A histidine projecting from a helix marked this site on a HAD family hydrolase from Streptomyces, with an aspartate and several aromatic residues close by. The binder was a nanobody, numbered here sequentially, as is the target. All structures and changes in binding were computed predictions, and none was measured.

Target sequence: MDQQPSGTPSTVTPAAVPGPAEPPPPPVVAVAAAAERAAPAGDTWDGAHIVWDWNGTLLHDIDVVLEATNASFHEIGMPPITLEHYRELYCVPIPRFYQRLLGRVPSAAEWEVMDGAFHRHYFARCERAELAADCADLLAGWTAGGGTQSVCSLAPHDRLLPWVARLGIERHFVRIDGDLGTGTREGKAAAMARHVTELPGVSAERTVVIGDAADDARAARHAGAKAVLYSGGSHSRASLEKVGVPVVDTLTEAVAVARTLVV

Starting nanobody: QVQLVESGGGLVQAGGSLRLSCAASGYLGENTAIGWFRQAPGKEREGVAAMSWEVGIALYADSVKGRFTISRDKGKNTVYLQMDSLKPEDTATYYCAARVLFSPEYSDYQWGQGTQVTVSS

Structure prediction before any mutation:
Amino acid sequence: MDQQPSGTPSTVTPAAVPGPAEPPPPPVVAVAAAAERAAPAGDTWDGAHIVWDWNGTLLHDIDVVLEATNASFHEIGMPPITLEHYRELYCVPIPRFYQRLLGRVPSAAEWEVMDGAFHRHYFARCERAELAADCADLLAGWTAGGGTQSVCSLAPHDRLLPWVARLGIERHFVRIDGDLGTGTREGKAAAMARHVTELPGVSAERTVVIGDAADDARAARHAGAKAVLYSGGSHSRASLEKVGVPVVDTLTEAVAVARTLVV
Amino acid sequence: QVQLVESGGGLVQAGGSLRLSCAASGYLGENTAIGWFRQAPGKEREGVAAMSWEVGIALYADSVKGRFTISRDKGKNTVYLQMDSLKPEDTATYYCAARVLFSPEYSDYQWGQGTQVTVSS
């Protein structure tokens, strides 16, 4: 048992909690105001580009994530939690998140069984996850208005590409990049910069990253692009609001804000 | 994928010390856990020590608590296992491993080749 013994430090620090706790304005109100002020004039959004995240964004998999989390809890005799409670405590790095959920430092054996149960449960059931609401129509609408779009994800590429195809949306993307296994995991920021740089005819300044995590906004900034954060994944809305980019509750709103950011 | 190369194994007398190193080639992200597993002959592989790469939160198996210390040098992209007060039951092949924990995006451990530690009585 890897409990927090008095003689062995378990240095769980709050340093993983990003930024100051200062609340931004309500994202729905800010999104609506920004969209109205920056409404496109004349042509639509020709030459603009959206980079989509997959898990927790285009793919609505939060219910499977919660089920997998609860399967981990079952392995150590803990009661299940609600999505509301999950989001209230969610943070990075993930070991800190689980320490907060459990109210203690789990043992190494407990980590092993919980992580194993999470992965077995998630990957046995993840193909039940559907696209986020209105996703197919939004992708079609963005293209119809002259924009291009792509996917950049840390999910393994050999899993991601067939998944996108099976859900019937592959044709909307000029490029789909998962983690290729080229011997390097670059981190989201470096992967995003390369992804954007390699898109022909795409300006970073007219590119919006839509994702569900602070890391997506950091990756966008690193690439010289803009960001919108969507609250359909693991993060609470309140934690996303601390990041300092627009936060939305639907992908319909995300695309509306993206139109205003690329004028 | 990150590649992991272990070093520092060998033969040591009971009560002695060894320091294992695991050099990573490639990026280790903020949700990466990296650490050490071991497998003795005829036994299942077990976790020994692990650390969150970005923050440095360390966890230990009960059997090694107080004797082993995991640390990292982010500049060298390397994780270390300092093993003190070694016992014959610590004899095993030690593997470095990295994984993005509890992630729907990435599920597999990346494993090193292993390094042998033999503790004689």

At the outset, the binder's R99, in CDR3, hydrogen-bonded to that histidine, H119, and formed a salt bridge with the aspartate, D115. Binder F102 lay among hydrophobic target side chains, while CDR1 reached target I94 and the loop around R185. Each variant was compared with its parent, the best design up to that point.

## S52L

Carrying S52L in CDR2, the binder formed a far stronger predicted interaction than the starting design. Serine had only grazed target P95, whereas leucine rested against both P95 and W111 in a shifted pose. The larger, nonpolar side chain probably helped by burying those two ring surfaces. This variant became the parent.

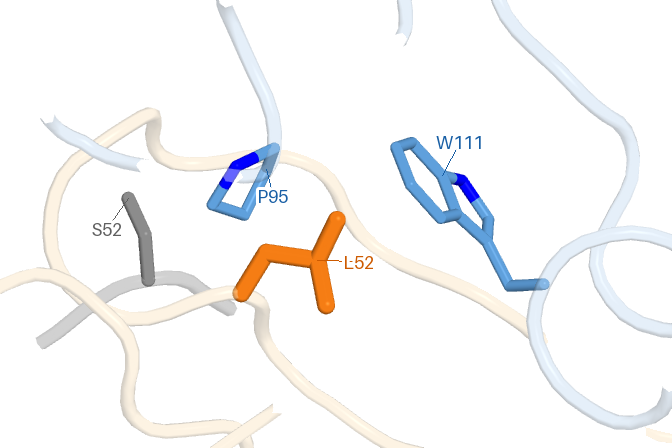
S52L is shown with the old side chain in gray, the new one in orange, and target P95 and W111 in blue. Only one of the repeated predictions is pictured each time, with dashes for its possible hydrogen bonds; the description keeps to bonds found in a majority of the models.

## Y27R and N31Y

Following Y27R and N31Y in CDR1, the binder was expected to bind far less tightly. In the parent, Y27 lay along target R185, E186 and G187, and N31 hydrogen-bonded to the backbone of target I94. The variant could not be placed reliably, and neither mutation could be singled out. Both were discarded.

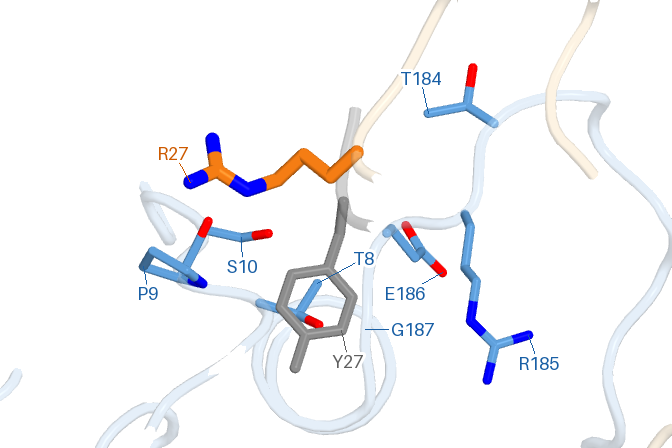
Y27R is shown with target residues including T184, R185, E186 and G187.

## S103Q

With S103Q in CDR3, the modelled grip was far worse, and the parent stood. Serine had made a backbone hydrogen bond to target H119, but glutamine merely brushed the target's N-terminal tail. The binder shifted, and its R99 also lost its hydrogen bond to H119, suggesting that the longer side chain unseated the loop.

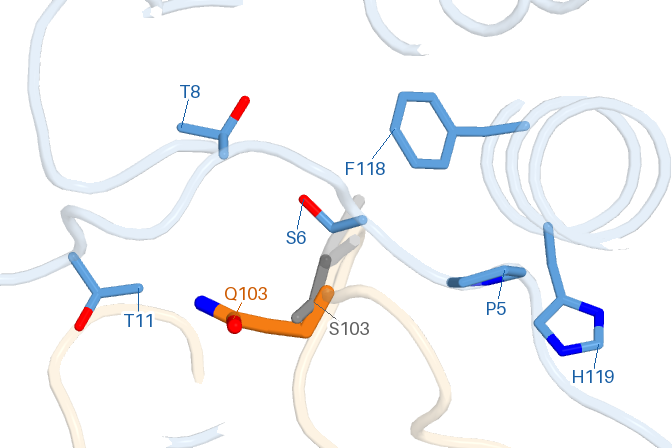
S103Q is shown with target F118, H119 and N-terminal residues.

## Y27E, R99D and F102T

Carrying Y27E in CDR1 with R99D and F102T in CDR3, the binder had a far weaker predicted interaction and was set aside. No dependable pose emerged. Two aromatic rings had left the interface, and an acid had replaced the salt-bridge partner of target D115. Any of these changes could have contributed.

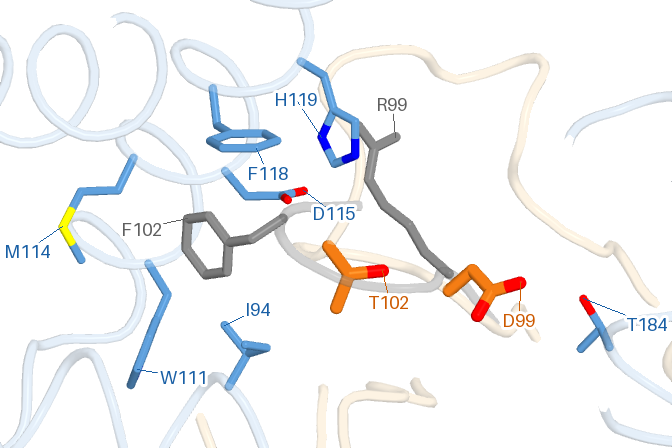
F102T and R99D are laid onto the parent's pose, with target residues including I94, W111, D115 and H119.

## V55I

Following V55I in CDR2, the binder was predicted to bind about as tightly as the parent, which was retained. Isoleucine kept valine's contacts with target P93 and R96 and added P95. However, binder R99 and S103 lost their hydrogen bonds to target H119 as the pose moved, perhaps offsetting the extra packing.

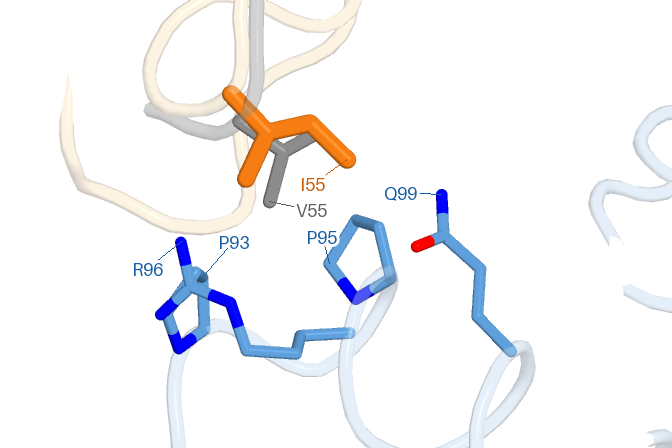
V55I is shown with target P93, P95, R96 and Q99.

## F102N

With F102N in CDR3, the computed grip was far worse, so phenylalanine stayed. Its ring had nestled among target I94, Y98, W111, M114 and F118. Asparagine hydrogen-bonded to Y98 but no longer reached I94, W111 or M114. A polar bond was apparently poor compensation for leaving a hydrophobic pocket underfilled.

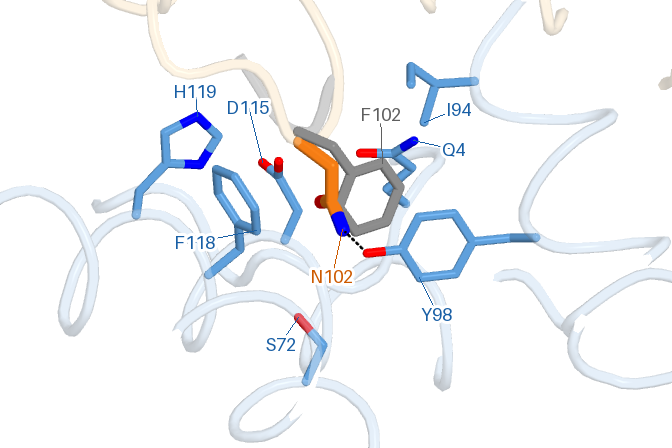
F102N is shown with target residues including I94, Y98, D115 and F118.

## G26A, S103N and E105Y

Carrying G26A in CDR1 with S103N and E105Y in CDR3, the binder roughly matched the parent in predicted strength and did not replace it. Alanine, like glycine, only skimmed target R185, and asparagine preserved the backbone bond to target H119. Tyrosine exchanged target N55, L154 and R159 for P156 and W163. Elsewhere, binder Y27 and R99 lost hydrogen bonds, so gains and losses may have cancelled.

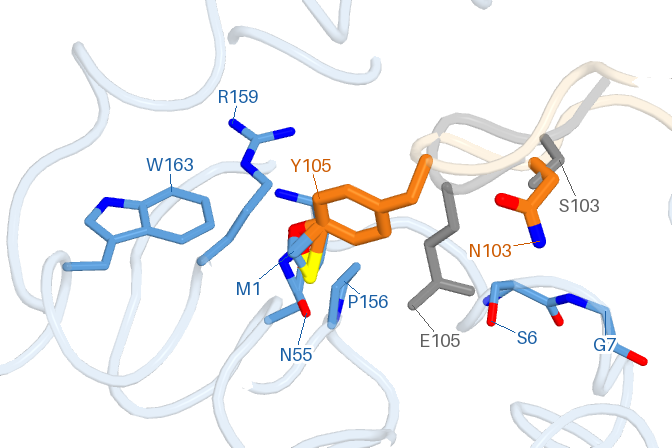
E105Y and S103N are shown with target residues including N55, P156 and W163, with the parent laid onto the new pose.

## P104Y

Following P104Y in CDR3, the binder was expected to bind less tightly, and proline was kept. It had fitted against target V65, F118 and Y122, all of which tyrosine abandoned for N55. The shifted binder gained polar contacts with target E112 but lost the bond from its R99 to target H119. The aromatic ring was probably too bulky for proline's niche.

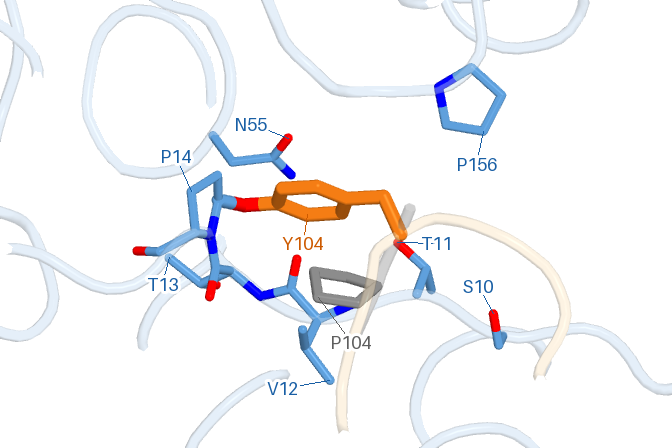
P104Y is shown with target N55, P156 and N-terminal residues, with the parent laid onto the new pose.

## R99I and L101I

With R99I and L101I in CDR3, the modelled grip was worse, and neither mutation was kept. I101 retained leucine's contact with target D115 and added P95, but I99 found no lasting partner. Losing arginine's bonds to target D115 and H119 was a plausible cause, although this pair did not isolate it.

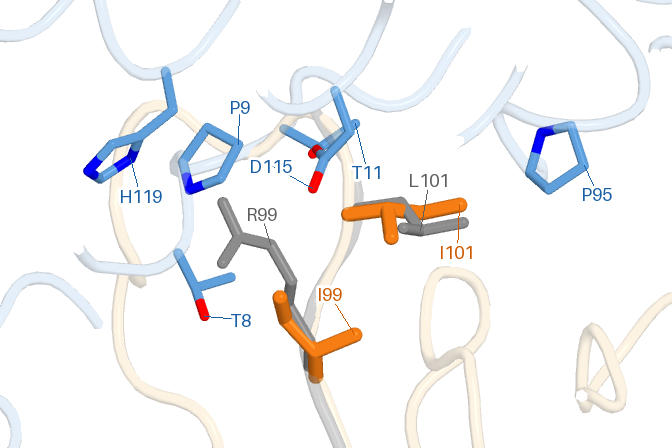
L101I and R99I are shown with target residues including P95, D115 and H119.

## N31V, L59K and Y106Q

Carrying N31V, L59K and Y106Q, one in each CDR, the binder formed a far weaker predicted interaction and was dropped. In the parent, N31 bonded to the backbone of target I94, L59 covered target A108 and W111, and Y106 leaned on target P156. Each replacement seemed chemically less suited to its role, but without a trustworthy pose the cause remained open.

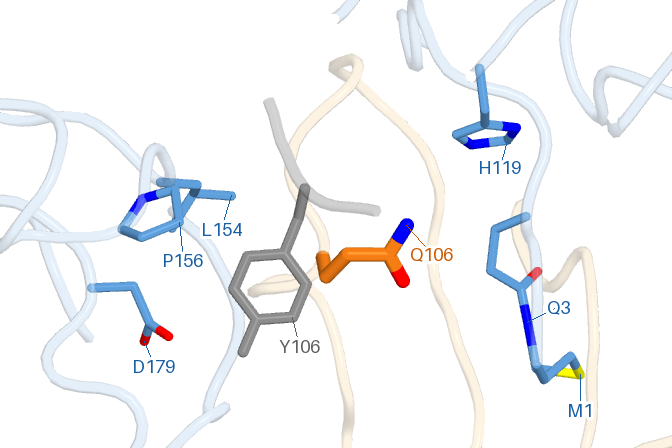
Y106Q is shown with target residues including H119, L154, P156 and D179.

## P104L

Following P104L, predicted binding was about as tight as before, and the parent remained. Leucine preserved proline's contacts with target V65, F118 and Y122 and reached target N55, which binder E105 released. The niche seemed to accept this aliphatic side chain more readily than tyrosine.

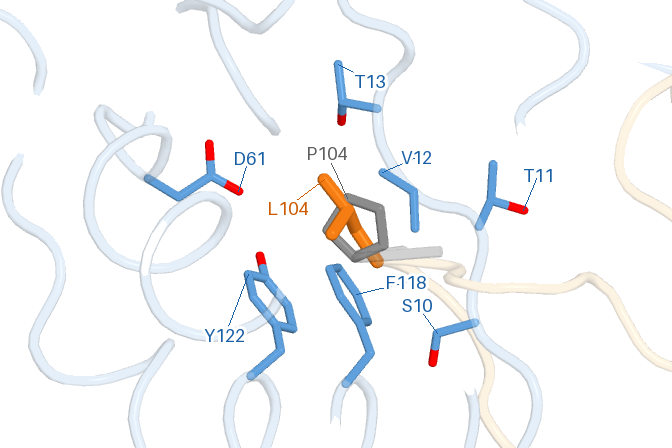
P104L is shown with target residues including D61, F118 and Y122.

## F102R

With F102R, the computed grip was worse, and the mutation was not kept. Arginine hydrogen-bonded to target T69, Y86 and Y98 and still lay against I94 and F118, but gave up W111 and M114. Its long chain may have replaced part of the ring's packing, which would explain a milder loss than with asparagine.

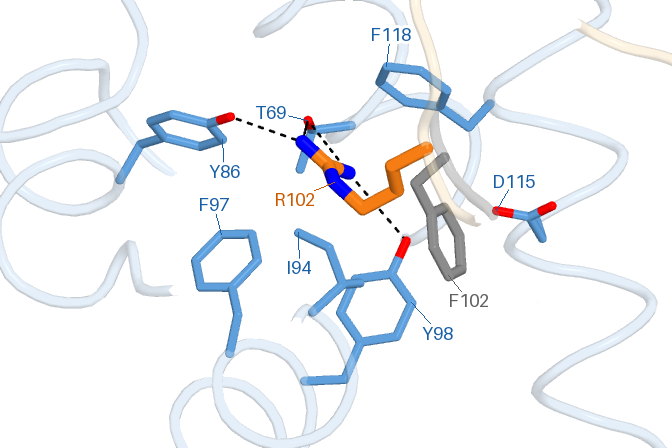
F102R is shown with target residues including T69, Y86, Y98 and F118.

## P104T and E105R

Carrying P104T and E105R in CDR3, the binder formed a stronger predicted interaction and became the parent. Threonine held target F118 and Y122 but released V65. Arginine stayed against target L154 and A155 while removing a negative charge near target D53. Binder V100 gained a backbone bond to target H119, and binder Y106 bonded to the backbone of target L154. Charge relief and a reseated loop may both have helped, but neither mutation was tested alone.

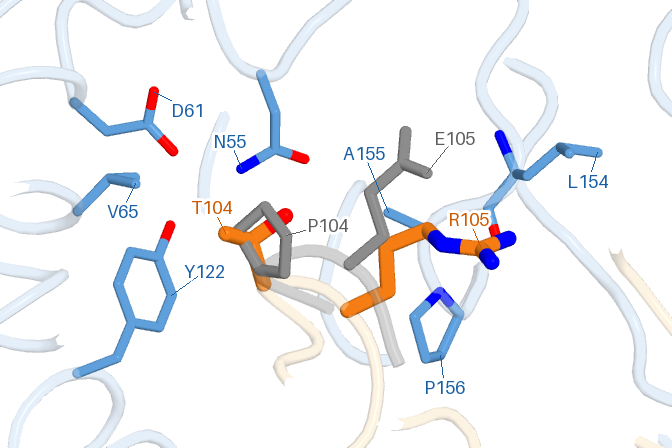
E105R and P104T are shown with target residues including V65, Y122, L154 and A155.

## S103F

Following S103F, the binder was expected to bind far less tightly, so serine stayed. The parent had a backbone bond from this position to target H119, while the variant yielded no reliable pose. As with glutamine, excess bulk was a reasonable suspicion.

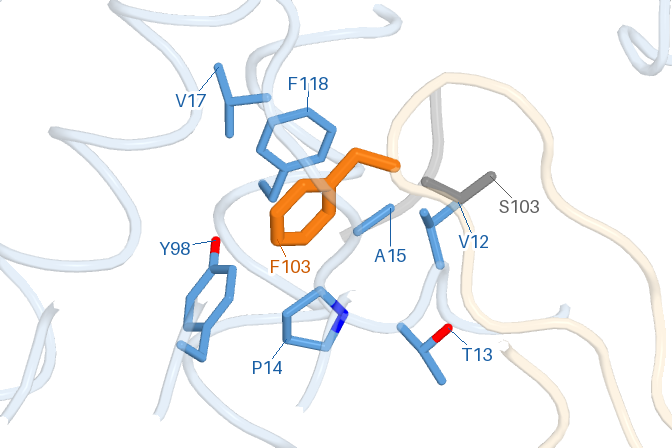
S103F is shown with target Y98, F118 and N-terminal residues.

## R99Y

With R99Y, the modelled grip was worse, and arginine was retained. Tyrosine hydrogen-bonded to target D115 but could not form a salt bridge, and it lost contact with target H119. Binder V100 and S103 also lost their backbone bonds to that histidine. Arginine therefore appeared both to complement the acid and to position CDR3.

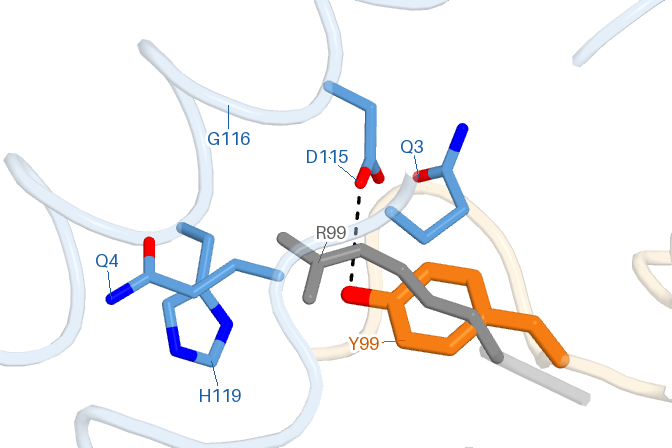
R99Y is shown with target residues including D115, G116 and H119.

## E30P, V55I and I57L

Carrying E30P in CDR1 with V55I and I57L in CDR2, the binder formed a stronger predicted interaction and became the parent. Positions 30 and 55 kept their partners around target P93. Where I57 had scarcely reached target Q99, leucine settled against target V105 and W111. That hydrophobic contact was a plausible source of the gain, and V55I alone had made little difference earlier, but the contributions could not be separated.

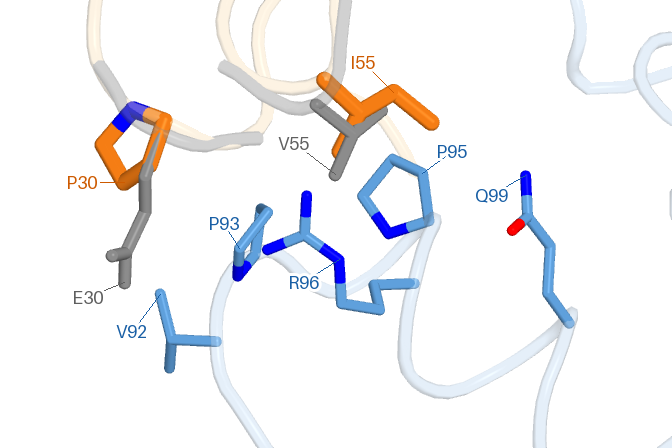
V55I and E30P are shown with target V92, P93, P95, R96 and Q99.

## I55V, S103H and T104I

Following I55V in CDR2 with S103H and T104I in CDR3, the binder was predicted to bind far less tightly, and the parent stood. The original residues had engaged target P93 and R96, H119, and F118 and Y122, respectively. No credible pose showed what became of those contacts. Earlier variants cast suspicion on the bulk at 103 without proving it responsible.

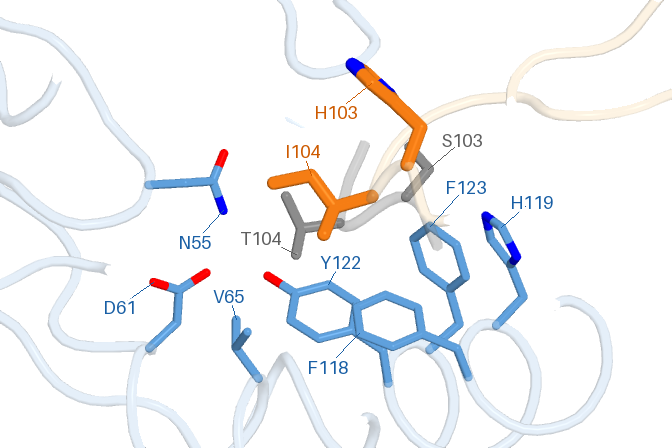
T104I and S103H are shown with target residues including V65, F118, H119 and Y122.

## The resulting design

The best design carried E30P, S52L, V55I, I57L, P104T and E105R. Its interface was confidently modelled, and its predicted binding was far stronger than at the start.

Final nanobody: QVQLVESGGGLVQAGGSLRLSCAASGYLGPNTAIGWFRQAPGKEREGVAAMLWEIGLALYADSVKGRFTISRDKGKNTVYLQMDSLKPEDTATYYCAARVLFSTRYSDYQWGQGTQVTVSS

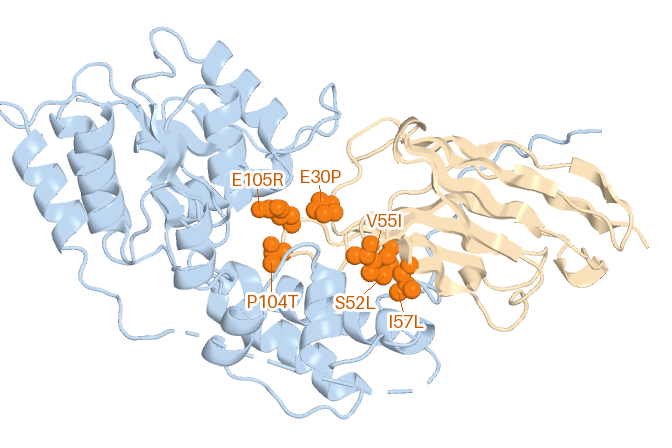
The whole complex is shown with the target in pale blue, the binder in pale orange and the mutated side chains as orange spheres.

## What the target asked of a binder

The predictions favored a CDR3 anchored on the helix bearing target D115 and H119. Arginine at binder position 99 engaged both, phenylalanine at 102 filled the hydrophobic pocket, and a small serine suited 103, where asparagine was tolerated in one combination. Position 104 accepted proline or leucine, and threonine there did better when paired with arginine at 105. In CDR2, the predictions favored nonpolar cover for target P95 and W111, most clearly from leucine at 52, with leucines at 57 and 59 alongside.

They disfavored long or bulky side chains at 103, tyrosine at 104, polar replacements at 102 and loss of the positive charge at 99. Binder Y27 and N31 also seemed worth preserving, although they were only ever changed in combination.